The target was an MSMEG_6728 family protein: MPVRGLEVPRCAVLRCVLGQGRRIRRPLMQTFLPFEDFVETARCLDSRRLGKQRVEVLQIYNTLTSDSRWRNHPAVLMWRGHEWWLLYYGSEICAEWRARGYRDSLLRRFLDHIDEMKAEVPSPPPWLGIVELHSSHRANLIRKLPEHYGLLGWTEEPMTGYYWPVRKA

The starting nanobody, numbered sequentially along its chain, was: QVQLQESGGGLVQPGGSLRLSCAASGSIASLAILGWYRQVPGKERELVATITESGITNFADSARGRFTISRGNAKNTVYLQMNNLKPEDTAVYYCWSLYLENGATQTWGQGTQVTVSS

Predicted structure:
Amino acid sequence: MPVRGLEVPRCAVLRCVLGQGRRIRRPLMQTFLPFEDFVETARCLDSRRLGKQRVEVLQIYNTLTSDSRWRNHPAVLMWRGHEWWLLYYGSEICAEWRARGYRDSLLRRFLDHIDEMKAEVPSPPPWLGIVELHSSHRANLIRKLPEHYGLLGWTEEPMTGYYWPVRKA
Amino acid sequence: QVQLQESGGGLVQPGGSLRLSCAASGSIASLAILGWYRQVPGKERELVATITESGITNFADSARGRFTISRGNAKNTVYLQMNNLKPEDTAVYYCWSLYLENGATQTWGQGTQVTVSS
Repeated sequence: MPVRGLEVPRCAVLRCVLGQGRRIRRPLMQTFLPFEDFVETARCLDSRRLGKQRVEVLQIYNTLTSDSRWRNHPAVLMWRGHEWWLLYYGSEICAEWRARGYRDSLLRRFLDHIDEMKAEVPSPPPWLGIVELHSSHRANLIRKLPEHYGLLGWTEEPMTGYYWPVRKA
Repeated sequence: QVQLQESGGGLVQPGGSLRLSCAASGSIASLAILGWYRQVPGKERELVATITESGITNFADSARGRFTISRGNAKNTVYLQMNNLKPEDTAVYYCWSLYLENGATQTWGQGTQVTVSS
């Protein structure tokens, strides 16, 4: 589905989030990370996923900074304590979105949040660079859109499911 | 692995300007962030400015508005333009990089002295 030149409509992203009780499925949140390098990641994403990813980063960040019932979603848990890195990821996603000629209002918001933190670059997430994590993201992307990701020279077989970082005991 | 070499430090009067340069070499395809830290003797290093691969910049409050950071086009060089220098900017300035090669690694240059004195 083509992404318009403005931010993704919130109702389309939130449809699953506003479901009832525990019957509802978790939001379709994922920070796509076919590579540990965020620019390489952004450059390989199809424009639909790239555009939605900007909104999903904001959703995850807002969940991390509030008492949301989605606070236990794996996509949120993997970034807990790594908010600076999440915002950096989102900033690189927005940068690529703009480089493709699309309008974006989220980069400034992510940078404002970074500016509110201490200037030091924090330690990166411990899961960043784990081969199995990034490989599972590539495999899933090949399954989702083989006519795009199947042509990038990736060797993974298409699969459902992700390697999710688990919270350490 | 990435190696960093700074240049451009020196003595300058208050209100003056300096331009620091840093050249990165080695596994430069893995560079994610380049930047500058500074250290006054007896204190911890503090961030001055960073620039990402895509050109996104970040500045410490002490540098915002007076310093700019930029990256050379085809070169893996980062520049710190320092304007309206103050005595409190006196420090050793270190080029710093973060690169990603199956995890994140930091690398530091050897430092260049900046002295702001009348």

Every structure and binding outcome described here was computed rather than measured.

## Step 1: p.Thr52Arg, p.Gly103Asp

The binder's Thr52, in CDR2, lay against target Tyr88 and hydrogen-bonded to Glu92, while the backbone of CDR3 Gly103 bonded to target Glu36. With both changed, predicted binding was greatly reduced, and the starting design remained the incumbent. The variant could not be placed reliably. Arginine may have been too bulky, and aspartate may have repelled Glu36.

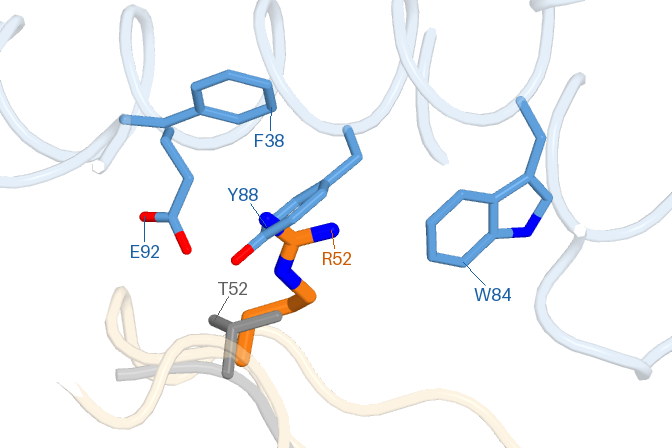
p.Thr52Arg overlaid on the earlier pose, with the old side chain gray, the new one orange, and target Tyr88 and Glu92 blue. Only one of the repeated predictions is pictured each time, with dashes for its possible hydrogen bonds; the text goes by what most predictions agree on, which may be fewer bonds.

## Step 2: p.Ile56Val, p.Leu100Ser

In CDR2, Ile56 rested on target Ser91, Glu92 and Leu111; in CDR3, Leu100 met target Glu36 and Asp37. The variant ranked far lower. No dependable binding mode emerged, perhaps because both smaller side chains buried less nonpolar surface.

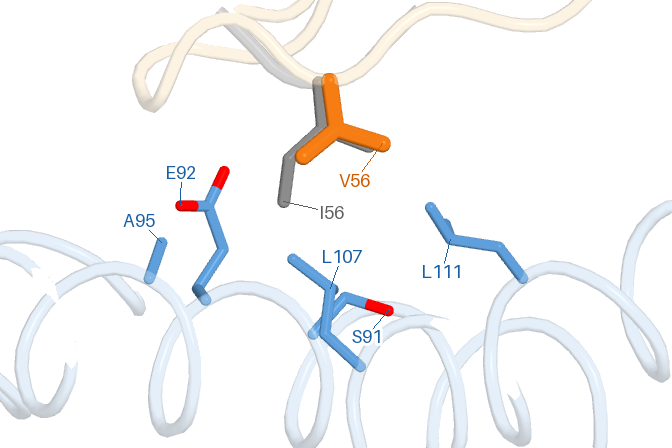
p.Ile56Val on the earlier pose, near target Ser91, Glu92 and Leu111.

## Step 3: p.Thr52Met, p.Glu53Trp

This step replaced Thr52, the partner of target Tyr88 and Glu92, and its neighbor Glu53, which touched target Val39 near the like-charged Asp37. The result was a poorer predicted binder. Trp53 kept the Val39 contact and Met52 touched target Tyr88, Ser91 and Glu92, but the added packing apparently did not repay the loss of threonine's hydrogen bond.

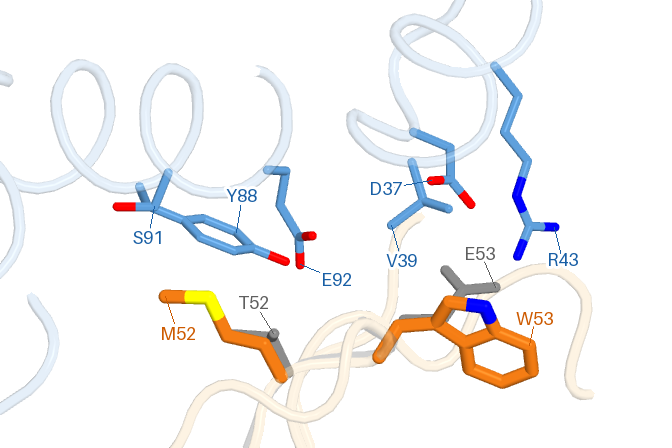
p.Thr52Met and p.Glu53Trp with target Val39, Tyr88 and Glu92.

## Step 4: p.Leu31Trp, p.Glu53Ser

CDR1 Leu31 only grazed target Asp37, and binder Glu53 sat by target Asp37 and Val39. The calculation strongly disfavored the pair of changes. Without a trustworthy model of the complex the cause was unclear, but removing the like charge was not enough here.

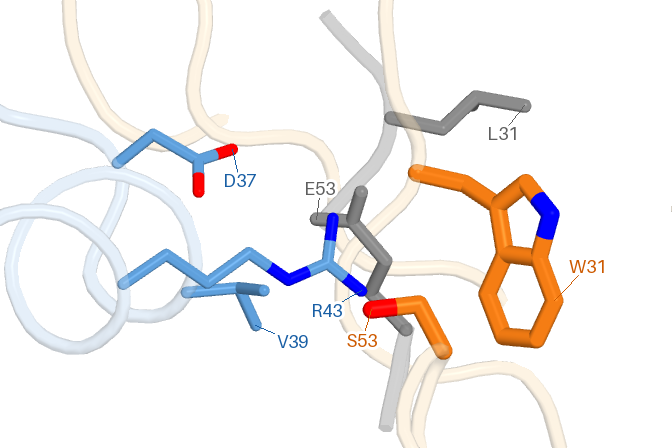
p.Leu31Trp and p.Glu53Ser with target Asp37 and Val39.

## Step 5: p.Thr52Val, p.Asn58Asp, p.Glu101Met

Binder Thr52 bonded to target Glu92, CDR2 Asn58 brushed target Ile114, Asp115 and Ala119, and the backbone of CDR3 Glu101 bonded to target Glu36. Together, the changes were predicted to be highly deleterious. The new contacts were uncertain, but valine lacked threonine's hydroxyl, and Asp58 could have repelled Asp115.

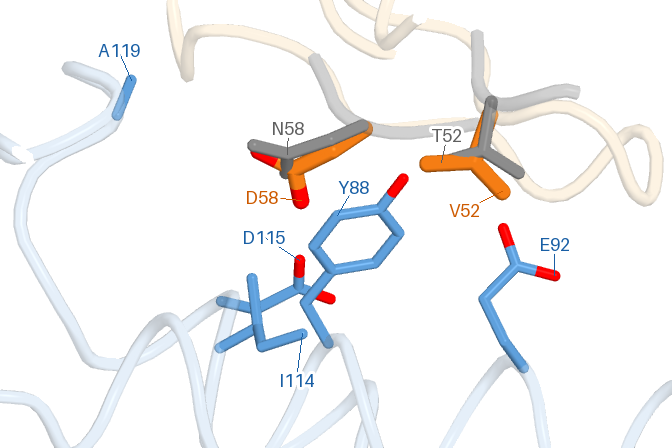
p.Thr52Val and p.Asn58Asp on the earlier pose, near target Glu92 and Asp115.

## Step 6: p.Thr50Arg, p.Ile56Gln

CDR2 Thr50 made only glancing contact with target Val121, whereas Ile56 nestled against target Ser91, Glu92 and Leu111. This design ranked far below the incumbent. It found no settled position, possibly because polar groups suited the nonpolar Val121 and Leu111 poorly.

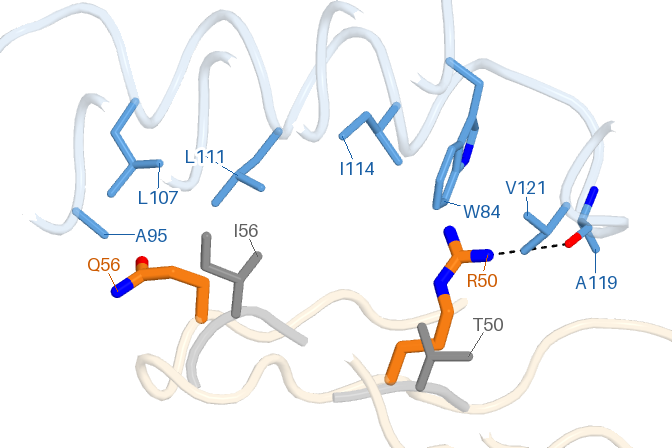
p.Thr50Arg and p.Ile56Gln with target Leu111 and Val121.

## Step 7: p.Ile33Phe, p.Gly103His

CDR1 Ile33 leaned on target Trp84 and Tyr88, and binder Gly103 held target Glu36 through its backbone. Predicted binding was sharply reduced. Phe33 still met both rings, but His103 scarcely reached Glu36. The lost hydrogen bond may have needed a loop shape that glycine adopted most easily.

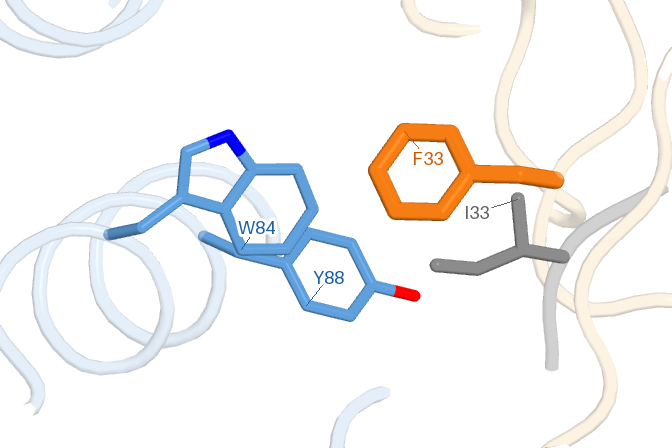
p.Ile33Phe with target Trp84 and Tyr88.

## Step 8: p.Glu53Arg, p.Ser54Asp, p.Glu101Tyr

On the binder, Glu53 adjoined target Asp37 and Val39, Ser54 hydrogen-bonded to target Glu92, and the Glu101 backbone bonded to target Glu36. The combination was a much poorer predicted binder, with no reliable placement. Setting aspartate beside Glu92 plausibly turned a hydrogen bond into repulsion.

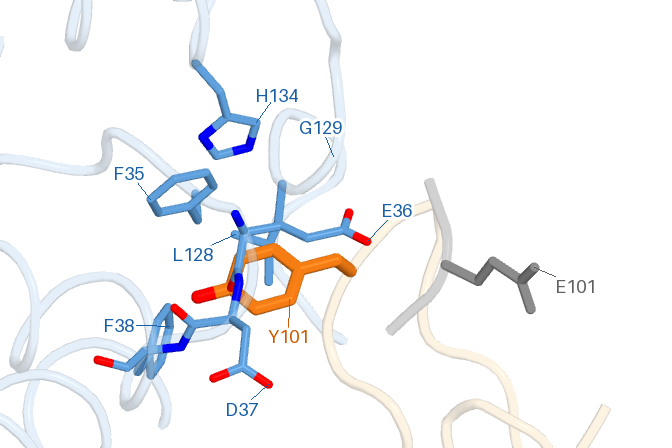
p.Glu101Tyr on the earlier pose, near target Glu36 and Leu128.

## Step 9: p.Glu101Asn, p.Gly103Tyr

Both original CDR3 residues made backbone hydrogen bonds to target Glu36. Their replacement was heavily disfavored by the calculation. The geometry was unresolved, but another setback involving Gly103 suggested that the loop needed its flexibility or small size.

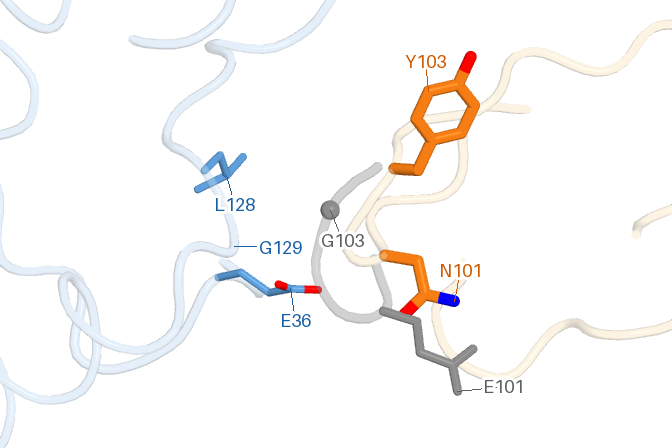
p.Glu101Asn and p.Gly103Tyr with target Glu36 and Leu128.

## Step 10: p.Glu53Gln, p.Asn58Arg

Binder Glu53 touched target Val39 close to the acidic Asp37, while Asn58 only skimmed target Ile114, Asp115 and Ala119. Predicted binding was greatly improved, and this design became the incumbent.

Gln53 kept the Val39 contact without the negative charge. Arg58 lay along target Leu111 and Ile114 and formed a salt bridge with Asp115. Elsewhere, binder Tyr37 and Gln106 gained hydrogen bonds to the backbones of target Ala119 and Val121, respectively, although Thr52 lost its packing against target Tyr88. Arginine's long stem and charged tip probably suited this partly nonpolar, partly acidic helix, and glutamine probably eased repulsion, but neither change was tested alone.

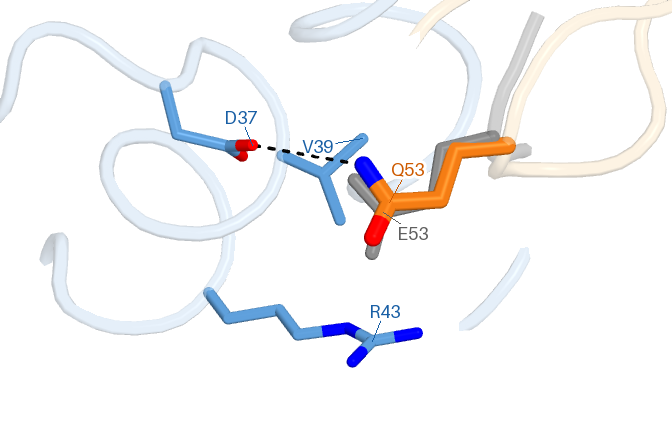
p.Glu53Gln with target Asp37, Val39 and Arg43.

## Step 11: p.Ala32Trp, p.Leu98Met

In the new incumbent, CDR1 Ala32 lightly touched target Tyr88, and CDR3 Leu98 sat against target Trp84 and Trp85. The variant ranked lower. Trp32 reached target Asp37, Trp85 and Leu128, and Met98 met Trp85 and Val121. However, the binder shifted, perhaps to accommodate tryptophan, and its Tyr37 lost hold of target Ala119.

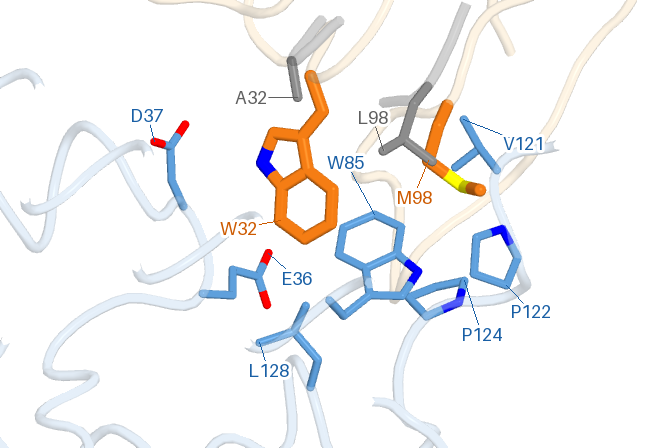
p.Ala32Trp and p.Leu98Met with target Asp37, Trp85, Val121 and Leu128.

## Step 12: p.Ile33Trp, p.Gln106Tyr

Binder Ile33 contacted target Tyr88, and CDR3 Gln106 touched target Val121 and bonded to its backbone. The changes were predicted to be strongly deleterious. Trp33 met target Trp84 and Tyr88, while Tyr106 bonded to the backbone of target Pro122 and rested on Pro124. Other contacts came and went without explaining so large a drop, though, as in step 7, a ring at position 33 may have fitted poorly.

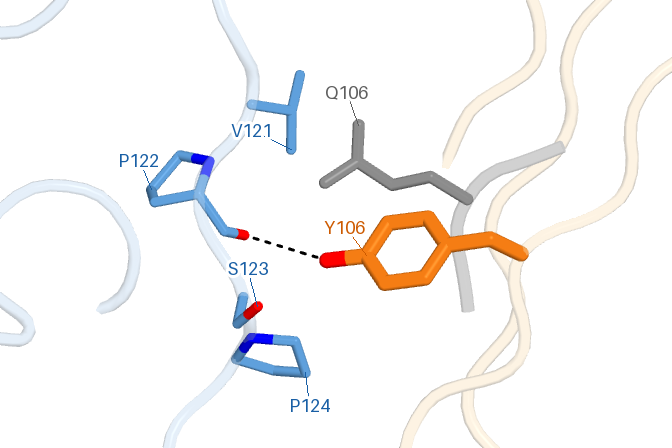
p.Gln106Tyr with target Val121, Pro122 and Pro124.

## Step 13: p.Ile56Thr, p.Arg58Gly, p.Asn102Thr

Binder Ile56 covered target Ser91, Glu92, Ala95 and Leu111, Arg58 engaged target Leu111, Ile114 and Asp115, and the Asn102 backbone bonded to target Glu36. A far poorer predicted binder resulted. Its placement was uncertain, probably because CDR2 had given up both a salt bridge and nonpolar bulk.

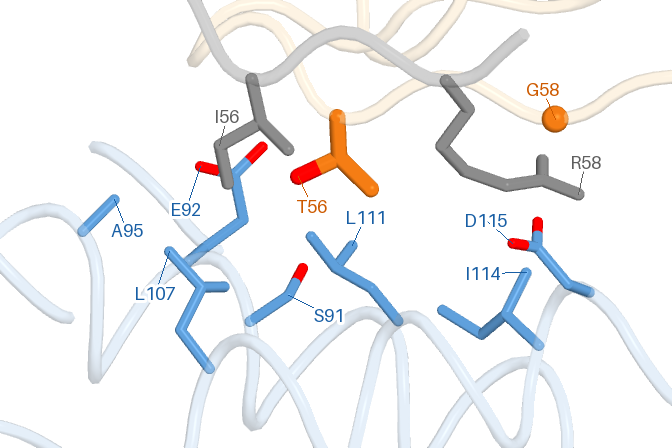
p.Ile56Thr and p.Arg58Gly with target Leu111, Ile114 and Asp115.

## Step 14: p.Tyr99Arg, p.Glu101Arg, p.Asn102Tyr

Within CDR3, Tyr99 had no consistent target partner, Glu101 now only grazed target Glu36, and Asn102 bonded to Glu36 through its backbone. The calculation favored this variant, which took over as the incumbent.

Arg101 formed a salt bridge with target Glu40, Tyr102 preserved the backbone bond, and Arg99 still lacked a partner. Binder Ala32 and framework Leu47 gained backbone hydrogen bonds to target Tyr88 and Glu120, respectively, while binder Tyr37 let go of target Ala119. Reversing a charge beside an acidic patch was a likely contributor, though the three changes shared the credit.

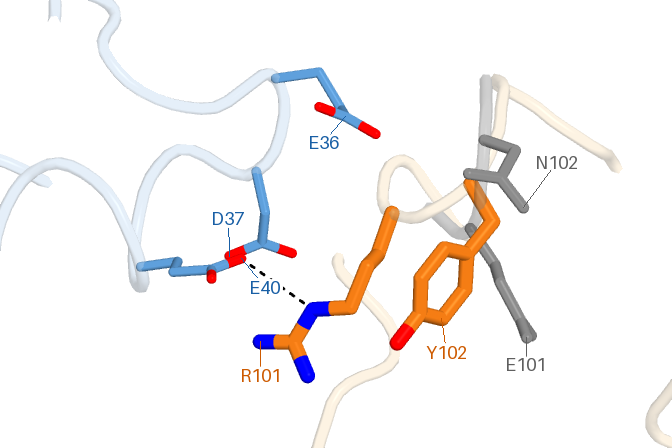
p.Glu101Arg and p.Asn102Tyr near target Glu36 and Glu40, with the old binder overlaid on the new pose.

## Step 15: p.Ser30Tyr, p.Ser54His, p.Arg101Asn

CDR1 Ser30 brushed target Asp37, binder Ser54 bonded to target Glu92, and Arg101 paired with target Glu40. Predicted binding was reduced. Tyr30 stayed peripheral, and His54 kept the Glu92 bond while adding contacts with target Val39, Ala95 and Glu96. Asn101 bonded to the backbone of Asp37, which may have been a poor exchange for the salt bridge.

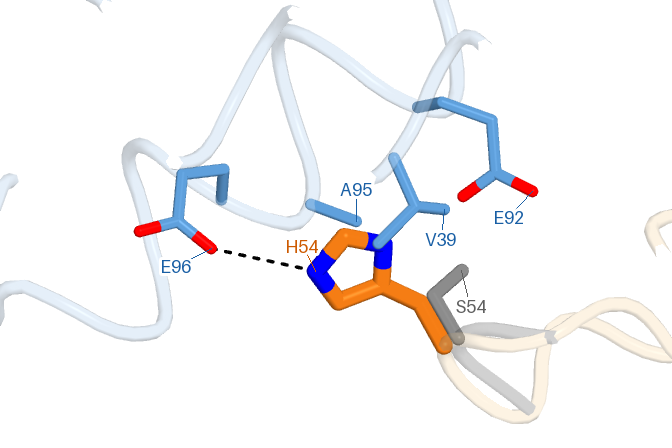
p.Ser54His with target Val39, Glu92, Ala95 and Glu96.

## Step 16: p.Thr52Gly, p.Ser54Asp, p.Leu98Trp

Binder Thr52 and Ser54 both bonded to target Glu92, with Thr52 also touching Tyr88, and Leu98 lay against target Trp85. The design ranked much lower and yielded no credible arrangement. Losing both hydroxyls and adding an acid near Glu92 was one plausible cause, and crowding by Trp98 another.

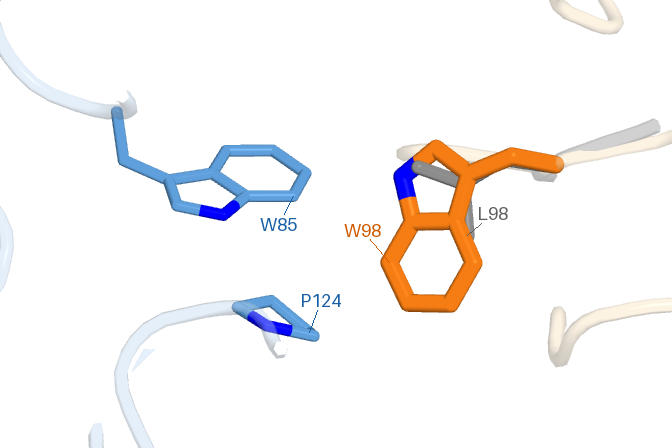
p.Leu98Trp on the earlier pose, near target Trp85 and Pro124.

## The resulting design

The incumbent from step 14 was best overall, ranking far higher than the start and having a confidently modelled interface. It carried p.Glu53Gln, p.Asn58Arg, p.Tyr99Arg, p.Glu101Arg and p.Asn102Tyr.

Its sequence was: QVQLQESGGGLVQPGGSLRLSCAASGSIASLAILGWYRQVPGKERELVATITQSGITRFADSARGRFTISRGNAKNTVYLQMNNLKPEDTAVYYCWSLRLRYGATQTWGQGTQVTVSS

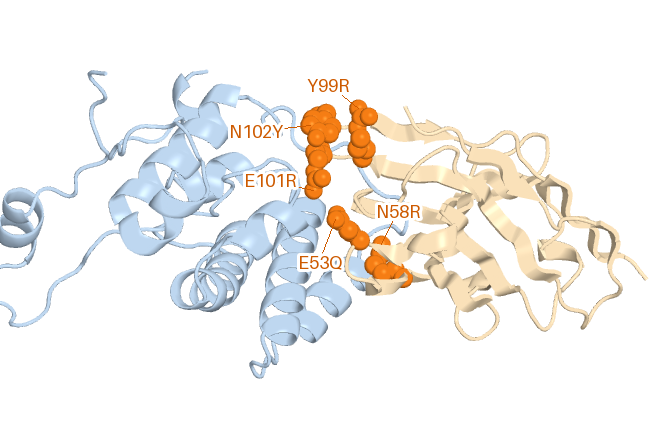
The final complex, with the target pale blue, the binder pale orange and the side chains that differ from the start as orange spheres.

The predictions favored a binder that complemented this target's acidic residues: arginines at 58 and 101 for target Asp115 and Glu40, neutral Gln53 near target Asp37, and the small hydroxyl side chains of Thr52 and Ser54 for target Glu92. They also favored keeping aliphatic packing, with Ile33 on target Trp84 and Tyr88, Ile56 on target Leu111, and Leu98 and Leu100 on target Trp85. Binder Leu47 and Trp96 covered the target's Ala119 to Val121 loop, and the CDR3 backbone held target Glu36.

The calculations disfavored designs with aspartate at binder position 54 or 58, aromatic rings at 32 or 33, smaller or more polar residues at 56, or any tested replacement of Thr52 or Gly103. Because changes always came in groups, each of these single-position preferences remained an inference.